The target is a PTS EIIB type-4 domain-containing protein from Bacillota.

Target sequence: MIMTLRIDERLIHGQVIATWLKSLSISHIIVANDAAAKDEVLQKTLKMVLPPEQKCLMKGVEDAIRILRDPRCDDMRILLVTANPADAYSLVKSVKGIPEVNLANYGSITKAKVQGKVTVSGMVYLDSEDIEATNALIGTGIPVFTQKTPSDPKKKLTHIS

Starting nanobody, numbered sequentially along the chain: QVQLVESGGGLVQAGGSLRLSCAASGATSGIIQMTWFRQAPGKEREFVAAVLWFEPGATYLPSVKGRFTISRDNAKNTVYLQMSSLKPEDTAVYYCGGKVISSSNPGKYTSYWGQGTQVTVSS

Co-folded model of the target and the binder:
């Protein structure tokens, strides 16, 4: 089953993701990102960040959707990861059983382009297109929140004006 | 809009050492991975080593593992390749590559390449 959907523009973010893996007893990480799915060097290097023996699949968005519809996923504990709110929306619309979305880390790598961005947290910055995609995601009725570590409180997101 | 400039190549005897540098400039805030490739005359470009920009992860071509070390200095926007125990088969033009996250299309990465630096290992 899918334990959570994480939006993280780095995809695999070091010690933070290791904490989530332990807290949720994750058996499999599924990364849904078209660019990463085509880049073997990036995949190999990102997997070196993970704990030994952590299973991780890096697939395009459409391939991830097909995998997640397979009933064999019901016996897994899945951390689903994507890079942006638009791909998260596509996943939520196409995959049943996503319980929540953590908008964890987005827009911070390109902080020099903060003009016109809304700051959601110290790790989340949204431009107008990101706001539209995030509001579409919220509009599905799925709980959307920010939470840095499992011990931090969830900050629920509502429609962003 | 990222520029990559390699330096540190040259002629060296077999068994010798060289340190390559690749300085990144321009819109560098989105760099997520830096890579070294090499290309010998008449051969296809070959992956050598890669390092993540924000994490300790690194990967190597098996034939250079233990002889080459990739490292980075984020304050200088520079990646290094320390080459030791050099062999004539290491002779190539060495290229620096960068994967940069797109701020306008976050599901995509843009690849940038340097002009290369020649490494020649004589027997």

Every structure and binding effect described here was predicted by computer, not measured.

The first candidate, G57W/I101K, was predicted to bind far worse than the starting design. The binder's Ile101, in CDR3, had rested against target Glu9 and Ile109, while Gly57 in CDR2 only grazed target Thr45 and Met48. The mutant could not be placed reliably on the target. Either the bulky tryptophan or the charged lysine could have been responsible.

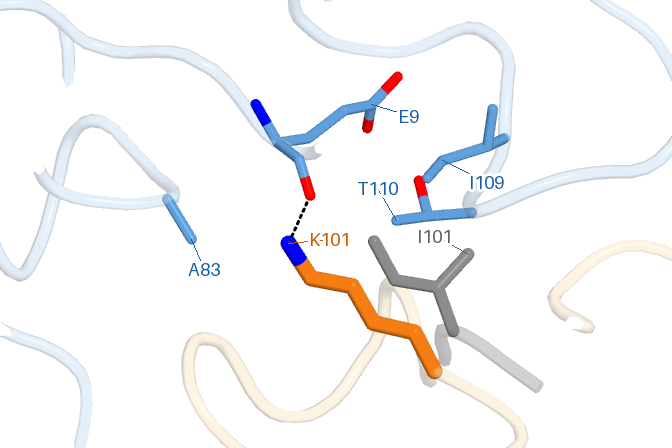
I101K near target Glu9, Ala83, Ile109 and Thr110, with the old side chain in gray, the new one in orange and target residues in blue. Here and below, any dashes link polar atoms that lie close in one sampled model; the text goes by what most predictions agree on, which may be fewer bonds.

I101E, made on its own, was also expected to reduce affinity sharply. Again no dependable complex emerged. Glutamate would bring a negative charge near target Glu9 and remove a hydrophobic partner for target Ile109. Since the lysine candidate had also fared badly, the position may simply favor a nonpolar side chain.

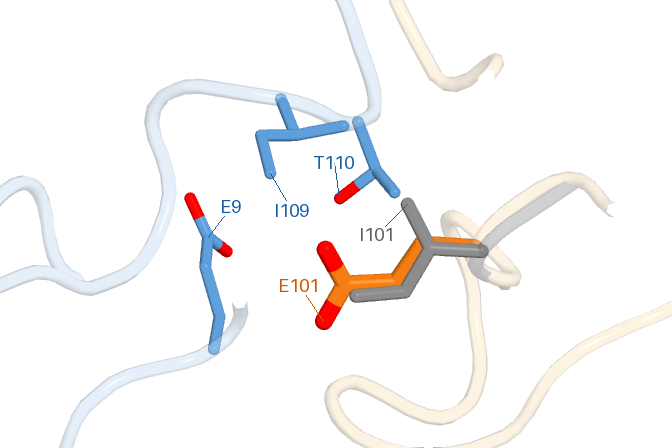
I101E with target Glu9, Ile109 and Thr110.

The pair I32L/A58T gave a predicted gain. In CDR1, leucine kept the isoleucine's contact with target Leu42, and in CDR2, threonine stayed as marginal to target Thr45 and Met48 as alanine had been. Leucine's different branching may fit the target helix more comfortably, but the contacts did not explain the gain or show which mutation supplied it. This candidate became the current lead.

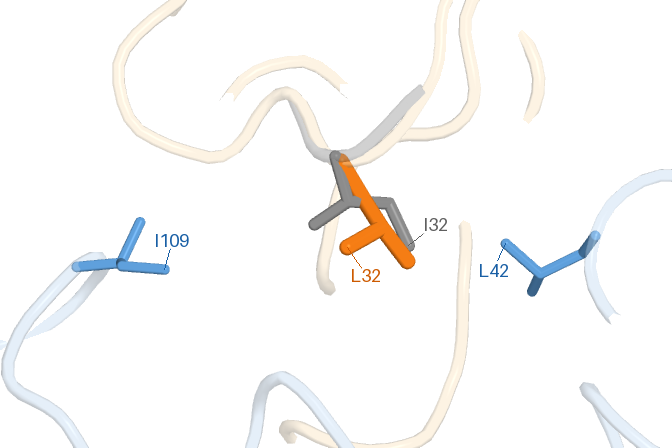
I32L with target Leu42 and Ile109.

With L52Q, the nanobody was expected to be a much weaker binder. Its Leu52, in CDR2, had lain against Thr45 and Leu46 on the target helix, and with glutamine the binding mode became uncertain. An amide buried there would probably give up water without finding enough hydrogen-bond partners in return.

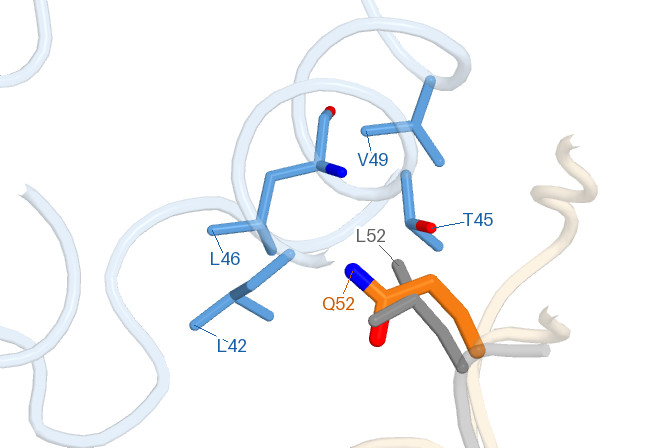
L52Q with target Leu42, Thr45, Leu46 and Val49.

Next came N105L/G107K in CDR3, which was predicted to bind worse. Leu105 reached target Glu129, whereas asparagine had only brushed target Asn84. Lys107 lay against target Tyr106 and formed salt bridges with target Asp127 and Asp130, but the glycine's backbone hydrogen bond to target Asn33 was gone. The binder's Pro106 also lost its hold on target Asn84, Tyr106 and Lys111. The new charge pairs apparently did not make up for unseating the loop.

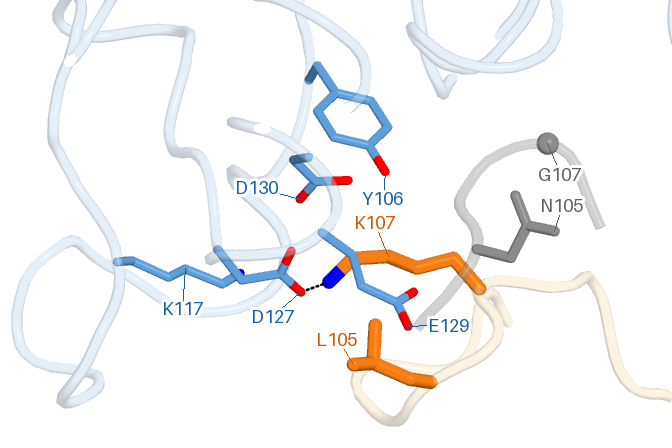
N105L/G107K, with the old binder laid onto the new pose, near target Tyr106, Asp127, Glu129 and Asp130.

The CDR1 mutation Q33L was expected to enhance affinity. Glutamine had touched target Leu42 and hydrogen-bonded to target Thr45, and leucine made nonpolar contact with both. The binder's Thr59 now formed a hydrogen bond to Thr45, and its Phe54 gained contact with target Ile109. Threonine offers both a methyl and a hydroxyl group, so leucine probably covered the nonpolar side while Thr59 served the polar one. Q33L joined the current lead.

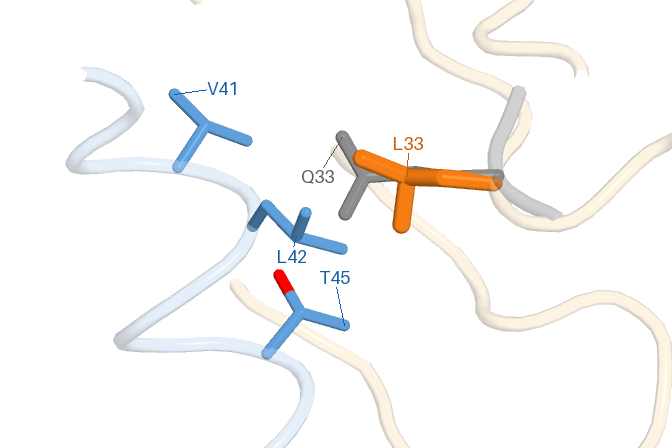
Q33L with target Val41, Leu42 and Thr45.

For L33N/P106Y, the result was a large predicted loss. The short, polar Asn33 of the binder hardly reached target Val41 and Leu42, and the contacts that Thr59 and Phe54 had just gained disappeared. In CDR3, tyrosine kept the proline's backbone bond to target Asn84 but exchanged target Tyr106 and Lys111 for Ala86. New contacts from binder Ile101 to target Ile109 and binder Tyr109 to target Leu11 evidently did not compensate. Both mutations may have contributed.

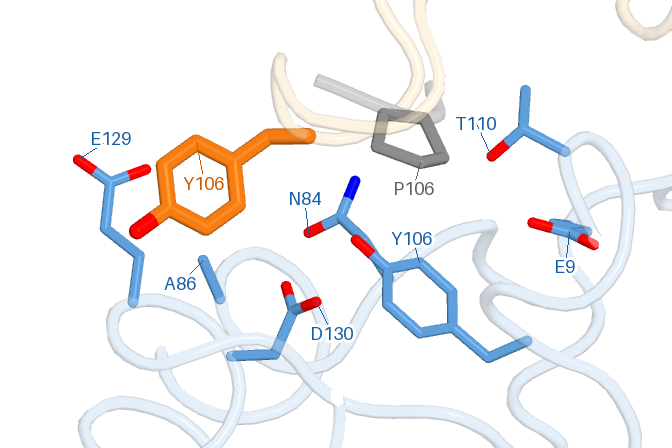
P106Y with target Asn84, Ala86, Tyr106 and Thr110.

G57H/G107L was predicted to bind much worse than the current lead. His57 found no lasting partner where glycine had skirted the target helix. Leu107 touched target Ala83, but the backbone bond to target Asn33 vanished, as did the contacts of binder Pro106 with target Asn84 and Tyr106. Similar losses had accompanied lysine at 107, suggesting that this turn relies on glycine's small size or backbone freedom, although neither replacement was tested alone.

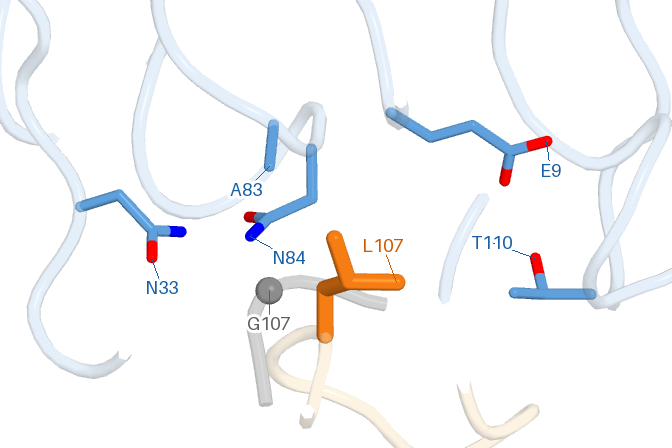
G107L with target Asn33, Ala83 and Asn84.

The candidate L32I/Y109G was expected to be a weaker binder. The restored Ile32 had no consistent contact with the target. In CDR3, the binder's Tyr109 had spanned target Ala35 and Leu42, whereas glycine scarcely met Ala35. The backbone bonds from binder Pro106 and Gly107 were lost too. The ring may help brace the loop, but the reversal at position 32 could also have mattered.

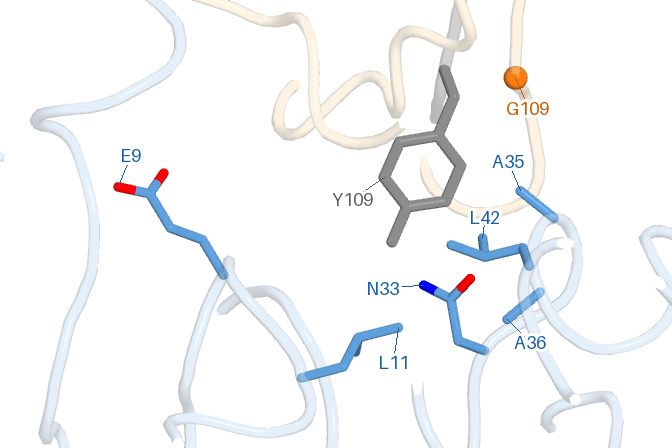
Y109G with target Asn33, Ala35, Ala36 and Leu42.

A predicted loss followed from S103N/Y109K, both in CDR3. Ser103 had touched target Thr110 and made a backbone hydrogen bond with target Lys111, while Asn103 sat against target Asn84 and Tyr106 instead. The binder's Lys109 found no stable partner. Although binder Leu33 picked up target Val41, the backbone bonds from Pro106 and Gly107 disappeared again, along with the proline's contact with target Tyr106.

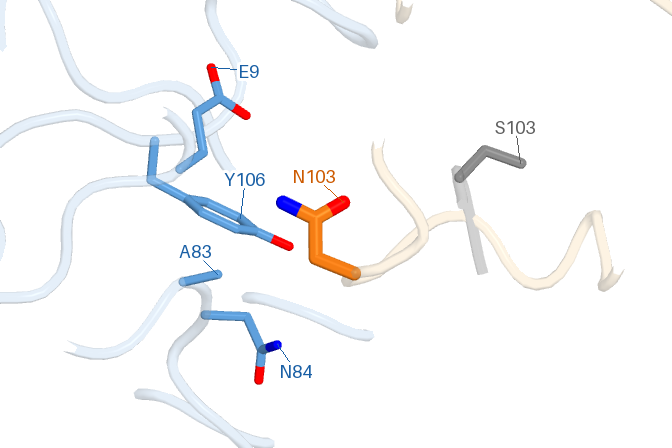
S103N, with the old binder laid onto the new pose, near target Glu9, Ala83, Asn84 and Tyr106.

S29M left predicted binding essentially unchanged and was not kept. The binder's Ser29, in CDR1, had only skimmed target Ile109, and methionine reached target Lys113 instead. Contact between flexible side chains at the rim of an interface probably contributes little.

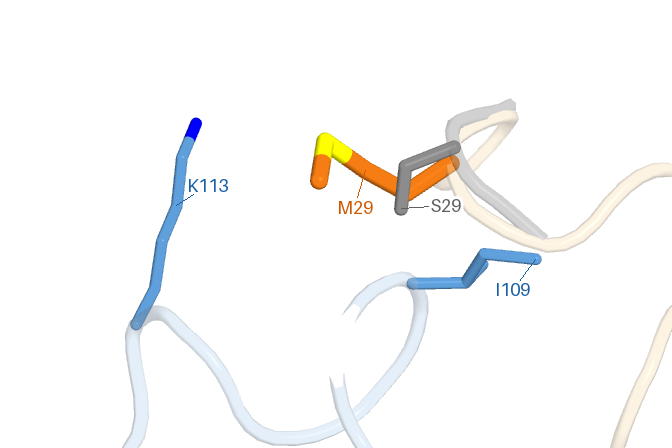
S29M with target Ile109 and Lys113.

A50N, in CDR2, was expected to reduce affinity greatly. Alanine had made only slight contact with target Val41 and Thr45. Asparagine formed a hydrogen bond to Thr45, but the one from binder Thr59 was lost. The binder's Leu52 also came away from target Leu46, and its Phe54 from target Ile109. The larger residue likely crowded the helix, showing how a position with little contact can still need to stay small.

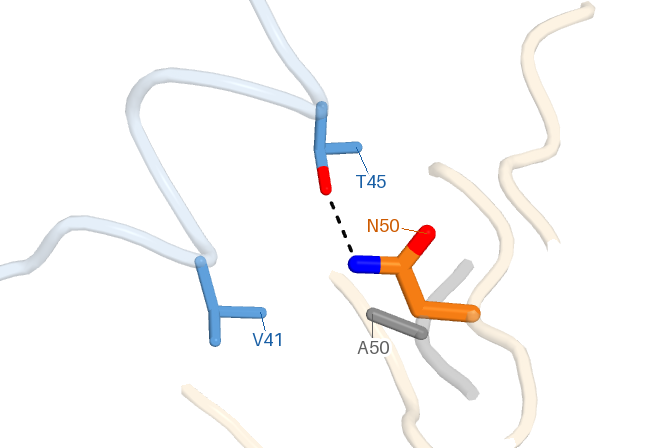
A50N with target Val41 and Thr45.

Tested alone, S103N was predicted to bind about as well as the current lead, which stayed in place. Asparagine lost the serine's contact with target Thr110 but kept the backbone bond to target Lys111, which needs no particular side chain. This pointed to Y109K as the main source of the predicted loss in S103N/Y109K.

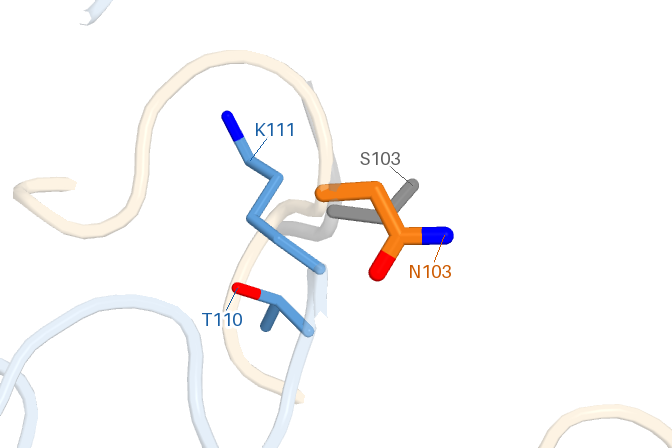
S103N with target Thr110 and Lys111.

The CDR2 pair L52Y/F54D produced a large predicted loss. Leu52 had covered target Thr45 and Leu46, and Phe54 had leaned on target Arg10 and Ile109. No trustworthy placement was found for the mutant, so there was no evidence that aspartate could pair with Arg10. Tyrosine may be too large for the leucine's space, and aspartate removes a broad nonpolar surface, but their effects could not be separated.

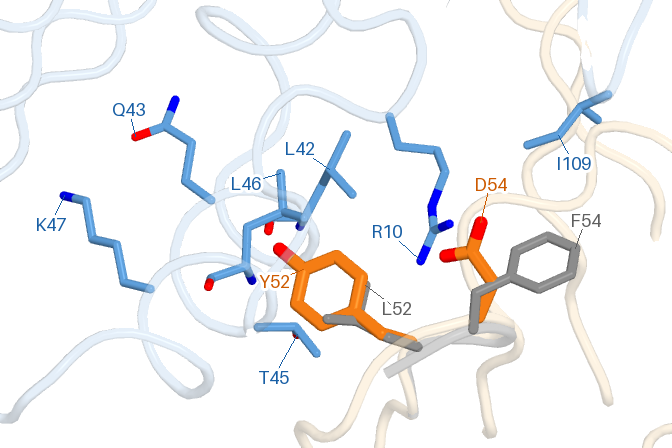
L52Y/F54D, laid onto the earlier design's pose, near target Arg10, Thr45, Leu46 and Ile109.

For S29L, no appreciable change in affinity was expected, and the mutation was set aside. Leucine remained at the fringe of target Ile109, just as serine had. As with methionine, extra hydrophobic bulk at binder position 29 seemed to find little to cover.

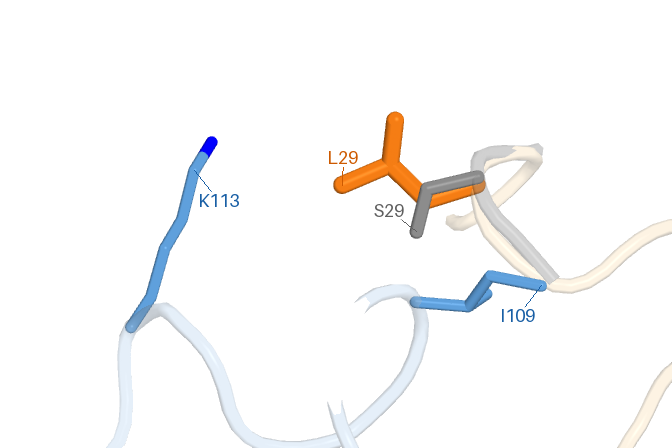
S29L with target Ile109 and Lys113.

With S29R/G30L, the nanobody was predicted to bind better. Both CDR1 residues had previously only grazed target Ile109. Now Arg29 hydrogen-bonded to its backbone, and Leu30 nestled against target Ile109 and Thr110. Binder Ser104 gained a backbone bond to target Lys111 and binder Thr59 reached target Lys44, while Phe54 let go of Ile109. A long hydrogen-bond donor beside a nonpolar side chain plausibly suited this target loop, though neither mutation could be credited alone. Both were carried into the current lead.

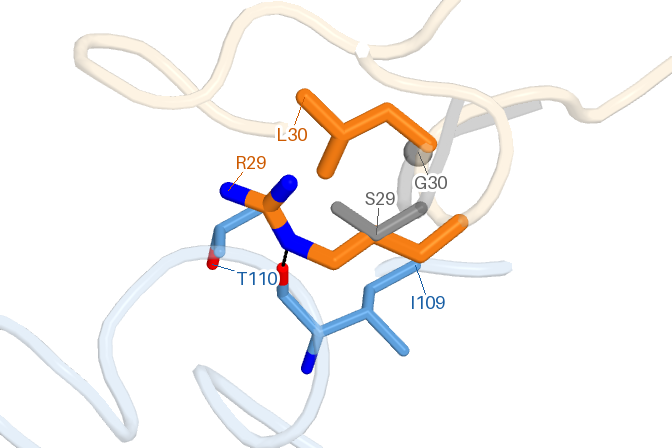
S29R/G30L with target Ile109 and Thr110.

E55H/G57E, in CDR2, was expected to reduce affinity. Histidine retained the glutamate's hydrogen bond to the backbone of target Gly14 and lay against that residue, but gave up target His13 and Val49. Glu57 made firmer contact with target Met48 and Val49 than glycine had. The cost may have come from losing the fit of Glu55, from putting a charge against nonpolar residues, or from both.

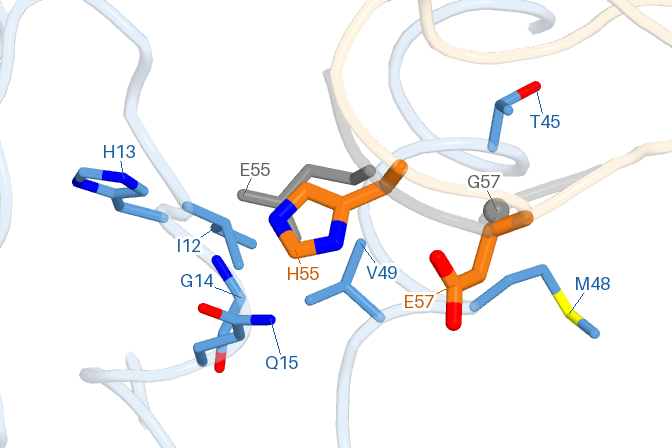
E55H/G57E with target His13, Gly14, Met48 and Val49.

The mutation Y109E was expected to make a far weaker binder. Glutamate only brushed target Ala35 and no longer reached Leu42. Binder Leu33 gained target Val41, but binder Ser103 and Ser104 lost their backbone bonds to target Lys111, and Pro106 lost its bond to target Asn84. Glycine, lysine and glutamate at 109 had all come with a loosened CDR3, suggesting that the tyrosine ring both covers a nonpolar patch and supports the loop.

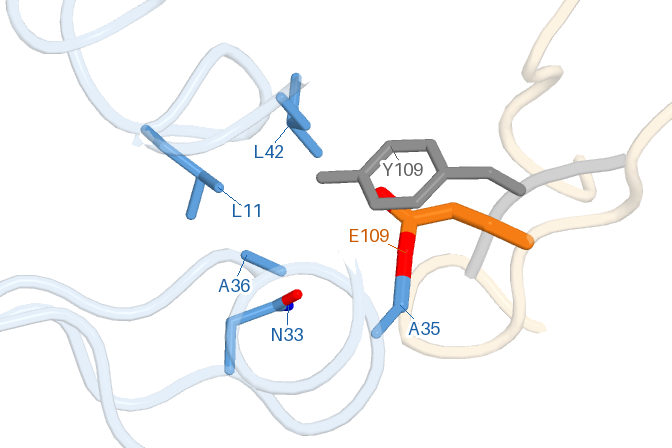
Y109E with target Leu11, Ala35, Ala36 and Leu42.

The best design overall carried S29R/G30L/I32L/Q33L/A58T. It was predicted to bind far better than the starting nanobody, and its interface was modelled with confidence.

Final sequence: QVQLVESGGGLVQAGGSLRLSCAASGATRLILLMTWFRQAPGKEREFVAAVLWFEPGTTYLPSVKGRFTISRDNAKNTVYLQMSSLKPEDTAVYYCGGKVISSSNPGKYTSYWGQGTQVTVSS

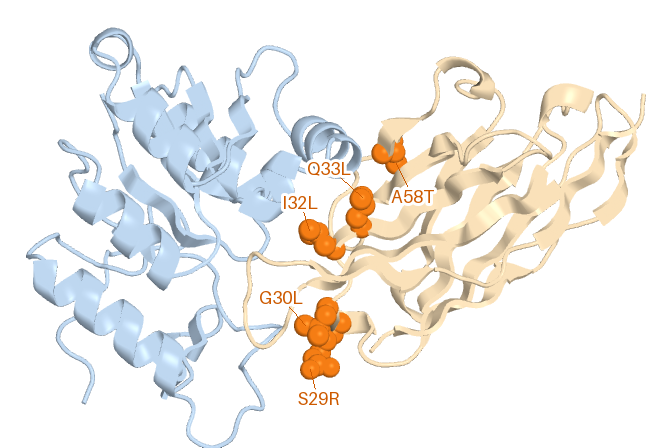
The whole final complex, with the target in pale blue, the binder in pale orange and the side chains that differ from the start as orange spheres.

Taken together, the predictions favored nonpolar coverage of the target helix bearing Val41, Leu42, Thr45 and Leu46. The binder supplied this with leucines at 32, 33 and 52, Phe47 in the framework and the ring of Tyr109, with a small alanine at 50. Polar contacts complemented this core, from binder Thr59 to target Thr45, Glu55 to the backbone of target Gly14, and Lys99 to target Asp39. The binder's Phe54 rested on target Arg10. Phe47, Thr59 and Lys99 were never varied, so their importance rested on modelled contacts alone.

At the target loop from Ile109 to Lys111, the predictions favored the binder's Arg29 and Leu30 together, along with backbone bonds from positions 103 and 104. They also favored keeping Pro106 and Gly107, whose backbones engaged target Asn84 and Asn33, and Ile101, even though it was not among the final design's main contacts.

The changes to avoid, by these predictions, were polar residues in place of the binder's Leu33, Ala50 or Leu52, and charges at 101 or 109. Every candidate that replaced Gly57 or Gly107 was also predicted to bind worse, though always with a second mutation present. A new hydrogen bond or salt bridge was not favored when it came at the expense of helix coverage or the backbone bonds of CDR3.